# Designing a Minibinder for an Iron-Molybdenum Cofactor Biosynthesis Domain

A lysine at the end of a helix offers a binder both a positive charge and a long hydrocarbon stem. It marks our site on a dinitrogenase iron-molybdenum cofactor biosynthesis domain-containing protein from Anaerolineaceae.

Target sequence: MKIAFPTQDGEKIYAHLGQARFFKVIEVQDGAVVNTEMREKEVHQHHDDEQEHPPHAHGGHHAHAMFDLLKDCQVLISGGMGTPAFERAREQGLEVILTGERSIEKALQAYLKGVLESDLRRVHAH

Starting binder, 87 residues: MLEEIRRELEELKRRMRGYEYEFRREYSRAIRSGYYLIRSGEAEDAEIAIEAFRRLLRRLEEAGEPALIPAIRVIRRILRLLERIAA

Modelled complex:
């Protein structure tokens, strides 16, 4: 299975999903980590909103393009997300876990142990 | 005893084939906690796994799918082994 974490540095879960520069993707088989990689994502940049985004060419700047990077993943562990991103992730069949844990390693181990709980109050205006 | 649990986890994966998505939340948690226990060997991790497998068992029993009867039997064996570790 593949587990994705939004991050700026590969060590901490970044609280603002759309502002994260990377997804860290950790592959686990039979309870063991077998691969780790960083996938660069395009950051949604509101200060560029007045610049014309060609709609079809810049689909990668929207929630759909972001989750296309995770089409091979089963789980997304994040600090929070907006309602549209949460709905898009669920439509893709992605399990979303929202946590206050900031360490990717600690969140991963809690998840593998089966004690990482999701806090749905972290779905809101961000 | 941990090796017996590992063999039963592999058998459960075979018996759940085709049903992983329908029961994915409980199934994934149960499998993860089972492998975590195998790695740690700690009795408290057996208690966590017991809760996870009991939740999965309830979901499969409520579904009433005859094709899942072999999976239910495997889960019951796993629970017996886990309870011996947690004791």
């Amino acid at each position: 299975m593949k587990i994705a974490f939004p991050t700026q540095d590969g060590e901490k879960i970044y609280a603002h999903l759309g502002q994260a520069r990377f997804f860290k993707v950790i592959e686990v088989q039979d309870g063991a980590v077998v691969n780790t990689e960083m996938r660069e994502k395009e950051v949604h940049q509101h200060h560029d909103d007045e610049q014309e985004h060609p709609p079809h060419a810049h689909g990668g700047h929207h929630a759909h393009a972001m989750f296309d990077l995770l089409k091979d993943c089963q789980v997304l562990i994040s600090g929070g997300m907006g309602t549209p991103a949460f709905e898009r992730a669920r439509e893709q069949g992605l399990e979303v876990i929202l946590t206050g844990e900031r360490s990717i390693e600690k969140a991963l181990q809690a998840y593998l142990k089966g004690v990482l709980e999701s806090d749905l109050r972290r779905v809101h205006a961000h | 005893m941990l090796e017996e649990i590992r063999r039963e986890l592999e058998e459960l994966k075979r018996r759940m084939r085709g049903y992983e998505y329908e029961f994915r939340r409980e199934y994934s948690r149960a499998i993860r906690s089972g492998y975590y226990l195998i790695r740690s060997g700690e009795a408290e991790d057996a208690e966590i796994a017991i809760e996870a497998f009991r939740r999965l068992l309830r979901r499969l029993e409520e579904a009433g799918e005859p094709a899942l009867i072999p999976a239910i039997r495997v889960i019951r064996r796993i629970l017996r082994l886990l309870e011996r570790i947690a004791a």

That lysine, target K113, initially forms salt bridges with binder E44 and D45, while binder Y36 and I48 rest against it. Each variant mutates the template, the best binder so far. All structures and all verdicts on binding come from computation, not measurement.

## Y35F

Problem: Does Y35, in binder helix 2, need its hydroxyl?

Solution: Predicted affinity is essentially unchanged. Tyrosine lies against target D30 and G31, phenylalanine against D30 alone. The hydroxyl seems dispensable, but the template stays.

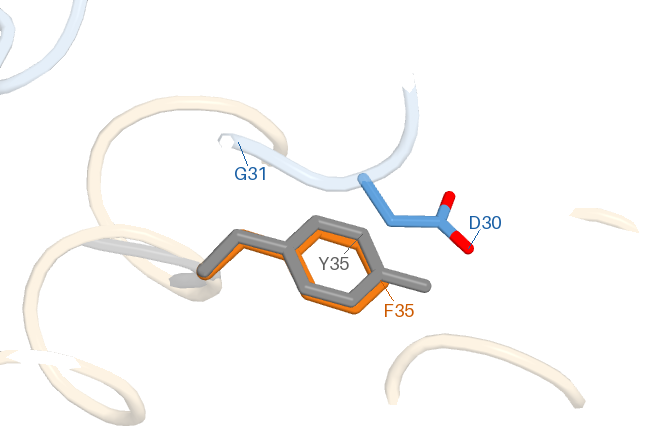
Y35F beside target D30 and G31, with the old side chain gray, the new one orange and target residues blue. Each close-up shows one of several predicted models, with close polar atoms joined by dashes; the discussion ignores those that don't recur across predictions.

## E10R, R25K and R32M

Problem: What follows from E10R in helix 1 with R25K and R32M in helix 2?

Solution: The variant scores far below the template, with no reliable placement. R32 hydrogen-bonds to target Y111, including its backbone, and packs against Y111 and L112. Methionine cannot supply those bonds, a plausible but unisolated cause.

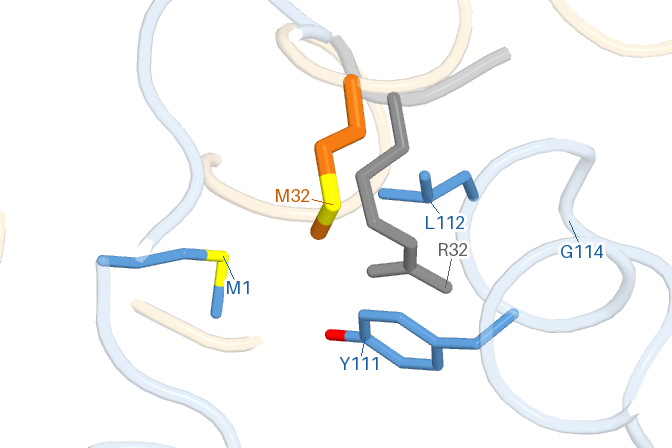
R32M with target M1, Y111, L112 and G114.

## R29Y and I48L

Problem: How do R29Y in helix 2 and I48L in helix 3 fare?

Solution: They are predicted to weaken binding greatly, leaving the pose uncertain. R29 donates a hydrogen bond to the backbone of target G114, and I48 fits against target K113 and V115. Either replacement could spoil the fit.

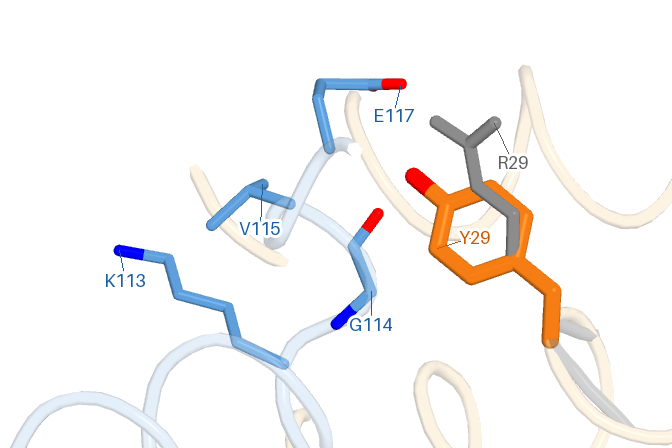
R29Y, overlaid on the template's pose, with target K113, G114, V115 and E117.

## E10N, R32K and R39K

Problem: Can lysines replace two arginines, alongside E10N?

Solution: This variant comes out far behind in the prediction, without a dependable pose. R32 and R39 bond to the target backbone at Y111 and G31. Lysine keeps the charge but lacks arginine's flat array of donors, which may matter, though E10N confounds the comparison.

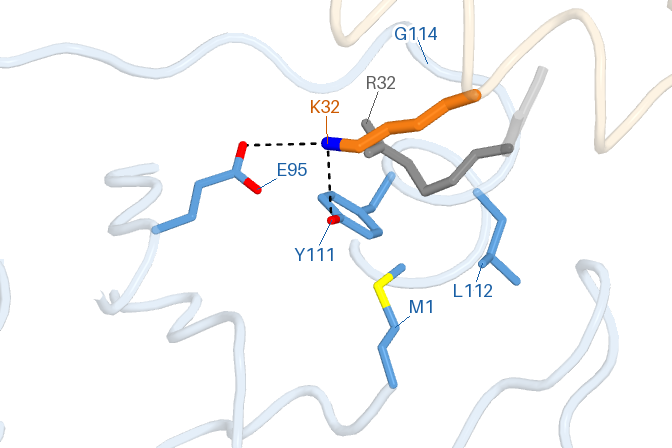
R32K with target M1, E95, Y111, L112 and G114.

## E10R and S40T

Problem: What happens when E10R accompanies S40T in helix 2?

Solution: Predicted affinity increases, and this becomes the template. Neither new residue touches the target steadily, and R39 loses its bond to target G31. However, E10 sat near the negative target D30, so relief of repulsion is a reasonable inference. S40T may also contribute.

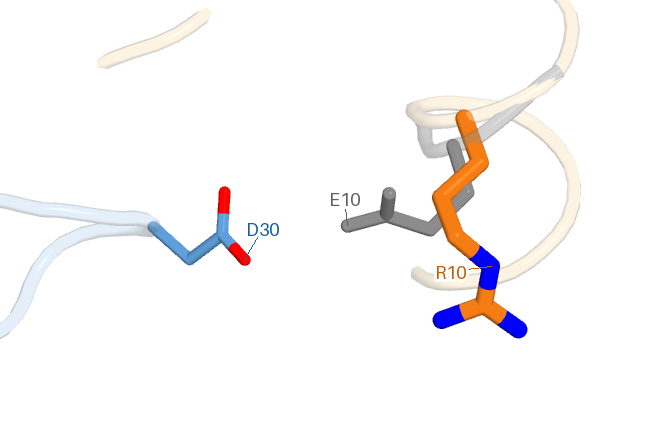
E10R near target D30.

## K13R and Y36F

Problem: What do two conservative swaps, in helices 1 and 2, accomplish?

Solution: The pair scores below the template. R13 gains a salt bridge to target D30, and F36 packs against target L112 and K113 just as tyrosine does. These contacts do not explain the decline.

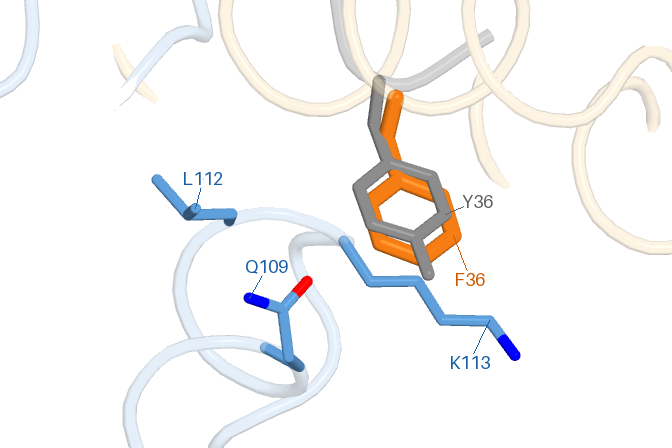
Y36F with target Q109, L112 and K113.

## D45S

Problem: What if serine replaces an aspartate in helix 3?

Solution: The variant is predicted to bind more tightly and is carried forward. Position 45 gives up its salt bridge and only grazes target K113, but binder E42 now pairs with that lysine and E44 packs against it. Perhaps the glutamates serve it better with one competing acid gone.

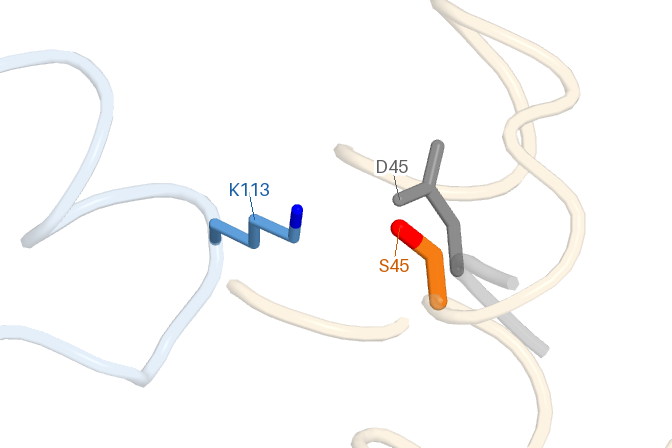
D45S beside target K113.

## Y35W

Problem: How does a larger ring do at position 35?

Solution: It comes out about level in the prediction, so the template keeps tyrosine. Tryptophan covers the same target residues, D30 and G31, and binder R10 gains a salt bridge to D30 without evident benefit.

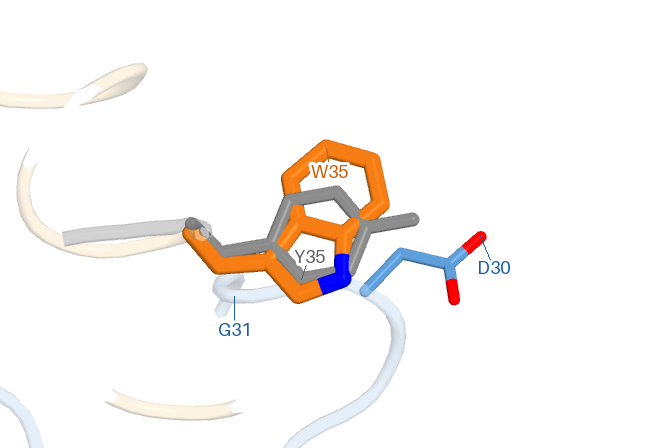
Y35W with target D30 and G31.

## Y19Q, Y35W and F53H

Problem: What if Y35W joins Y19Q in a loop and F53H in helix 3?

Solution: The trio comes out ahead in the prediction and becomes the template. Positions 19 and 53 have no steady target contact before or after. Binder Y21 and R25 now pack against target E95, and R10 replaces K13 as the partner of target D30. Since Y35W alone is neutral, the other mutations probably contribute indirectly.

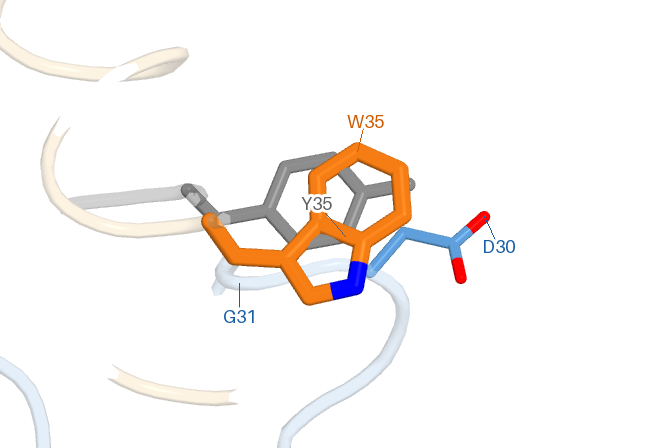
Y35W, in the triple variant, with target D30 and G31.

## W35N

Problem: Can a small polar side chain serve at position 35?

Solution: Predicted affinity decreases. Asparagine touches target D30 but not G31. Binder K13 takes D30 back from R10, while Y21 loses target E95 and R32 loses target M1. Phenylalanine also misses G31 without penalty, so the missing ring is the likelier cause.

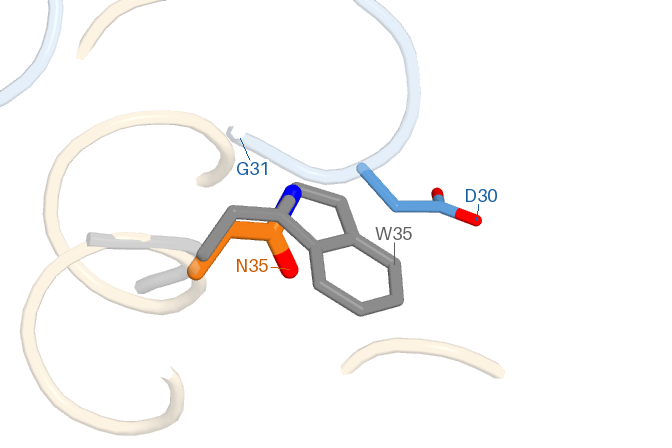
W35N with target D30 and G31.

## R24P

Problem: What does proline do within helix 2?

Solution: It is predicted to weaken binding severely, and no credible pose emerges. R24 only brushes target G93, so little contact is at stake. Proline lacks a backbone amide hydrogen and probably distorts the main binding helix.

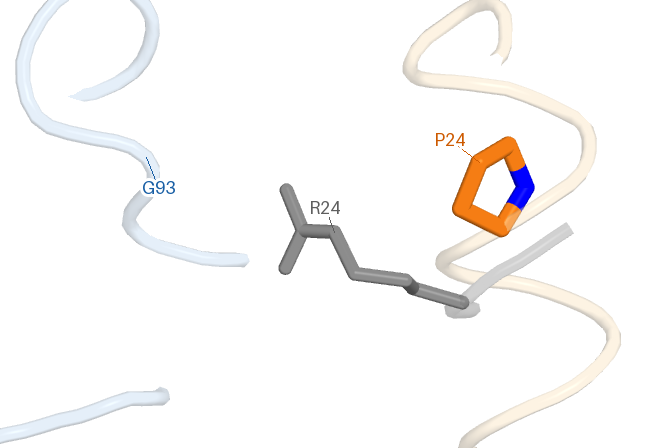
R24P near target G93.

## Y21F and W35Y

Problem: How do two aromatic exchanges in helix 2 compare with the template?

Solution: They score far below it, with the placement unresolved. Y21 lies against target E95, and W35 against target D30 and G31. Y21's hydroxyl may suit that acidic neighbor, or this template may depend on tryptophan.

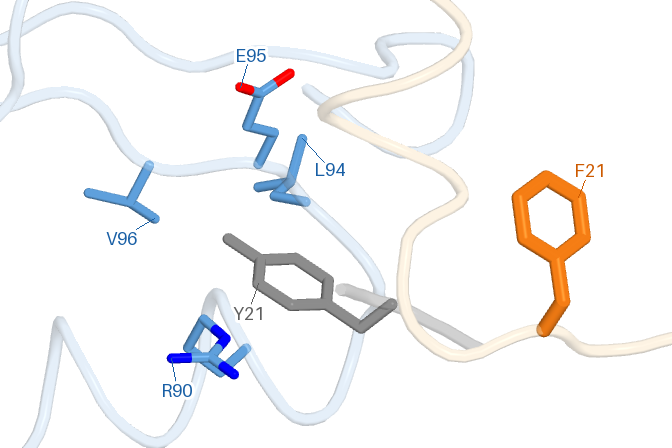
Y21F, overlaid on the template's pose, with target R90, L94, E95 and V96.

## Y21L, R29S and E44L

Problem: What comes of Y21L and R29S in helix 2 plus E44L in helix 3?

Solution: Predicted affinity decreases sharply, and no trustworthy pose remains. The mutations remove the ring on target E95, the long donor to target G114 and a charge partner of target K113. Any could be responsible.

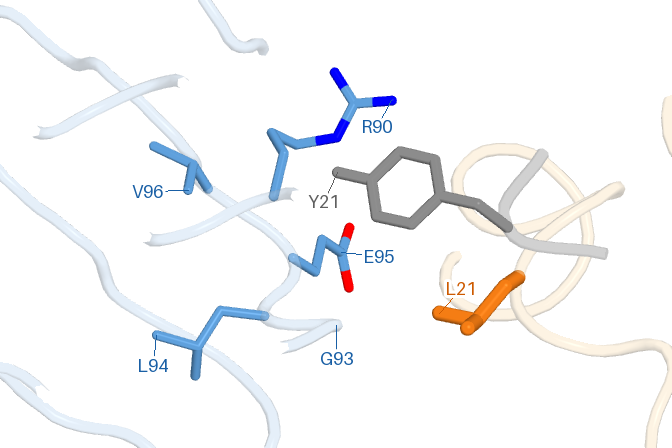
Y21L, overlaid on the template's pose, with target R90, G93, L94, E95 and V96.

## E22Y

Problem: What does tyrosine bring to position 22 in helix 2?

Solution: The variant is predicted to bind far more weakly and cannot be placed reliably. E22 has no lasting target contact, so the contacts offer no explanation.

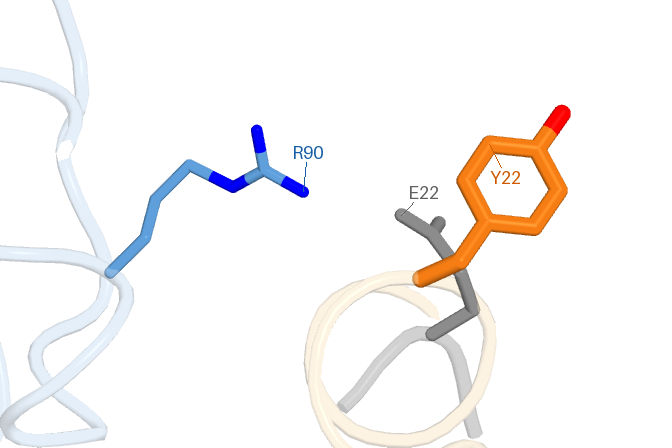
E22Y near target R90.

## Y21W, W35N and E42H

Problem: How does W35N fare with Y21W and the loop mutation E42H?

Solution: The combination falls far behind in the prediction, lacking a settled pose. W35N alone costs less, suggesting further harm from enlarging the ring on target E95 or replacing E42, which now only skims target K113.

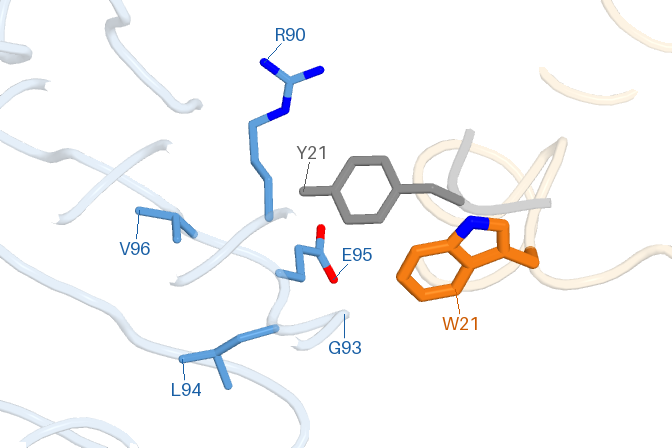
Y21W with target R90, G93, L94, E95 and V96.

## W35Y and Y36F

Problem: What if both neighboring rings in helix 2 change?

Solution: The variant scores far below the template. Both rings keep their target partners, yet binder R10 loses target D30 and Y21 loses target E95. Y36F appears in both this loss and an earlier one, hinting that its hydroxyl matters, but it is never tested alone.

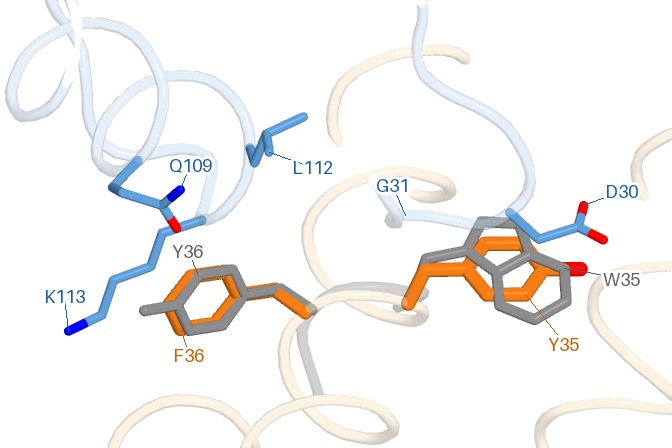
W35Y and Y36F with target D30, G31, Q109, L112 and K113.

## R29N

Problem: Can asparagine stand in for arginine at position 29?

Solution: Predicted affinity decreases steeply. The hydrogen bond to target G114 dwindles to a glancing touch and the pose shifts. Binder R10 leaves target D30, and Y21 and R25 leave target E95. Arginine's reach and donor group apparently anchor the helix, consistent with the losses involving tyrosine and serine here.

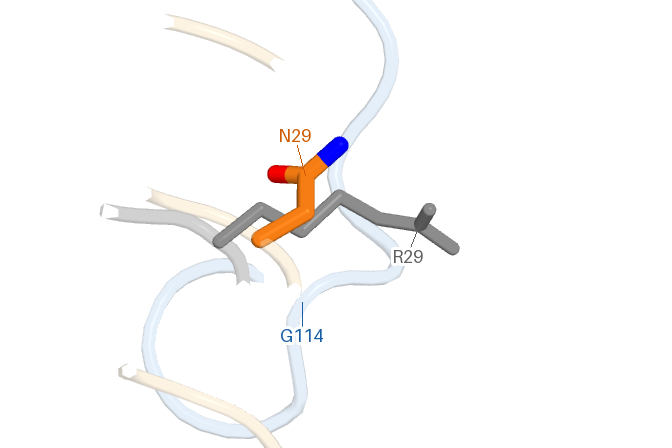
R29N beside target G114.

## What the target wants

The best design carries E10R, Y19Q, Y35W, S40T, D45S and F53H. It is predicted to bind far more tightly than the start, with a confidently modelled interface.

Final sequence: MLEEIRRELRELKRRMRGQEYEFRREYSRAIRSGWYLIRTGEAESAEIAIEAHRRLLRRLEEAGEPALIPAIRVIRRILRLLERIAA

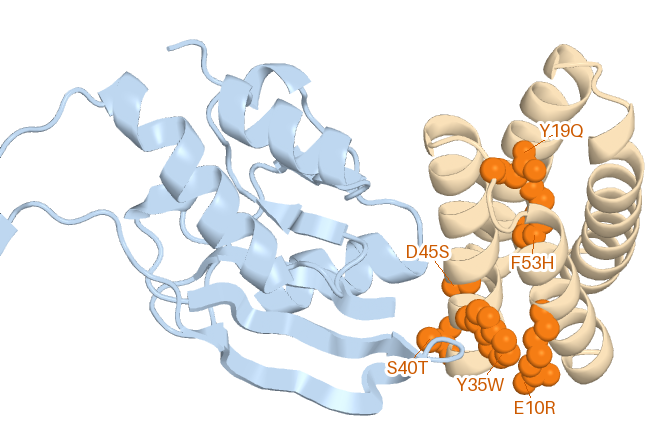
The final complex, target pale blue and binder pale orange, with side chains that differ from the start as orange spheres.

The predictions favor an unbroken helix 2 whose arginines reach the target backbone: R29 to G114, R32 to Y111 and R39 to G31. Only R29 is tested alone. They also favor a ring at binder position 35 over target D30 and G31, and keeping the tyrosines at 21, on target E95, and 36, on target L112 and K113.

Charges are best matched selectively: binder R10 with target D30, R25 with target E95, and E44 with target K113. Around that lysine, the predictions prefer serine to aspartate at 45 and retain the hydrophobic I48.

They argue against shortening the anchoring arginines, a small polar residue at 35, proline at 24 and tyrosine at 22. Even positions without steady target contact can change predicted binding greatly.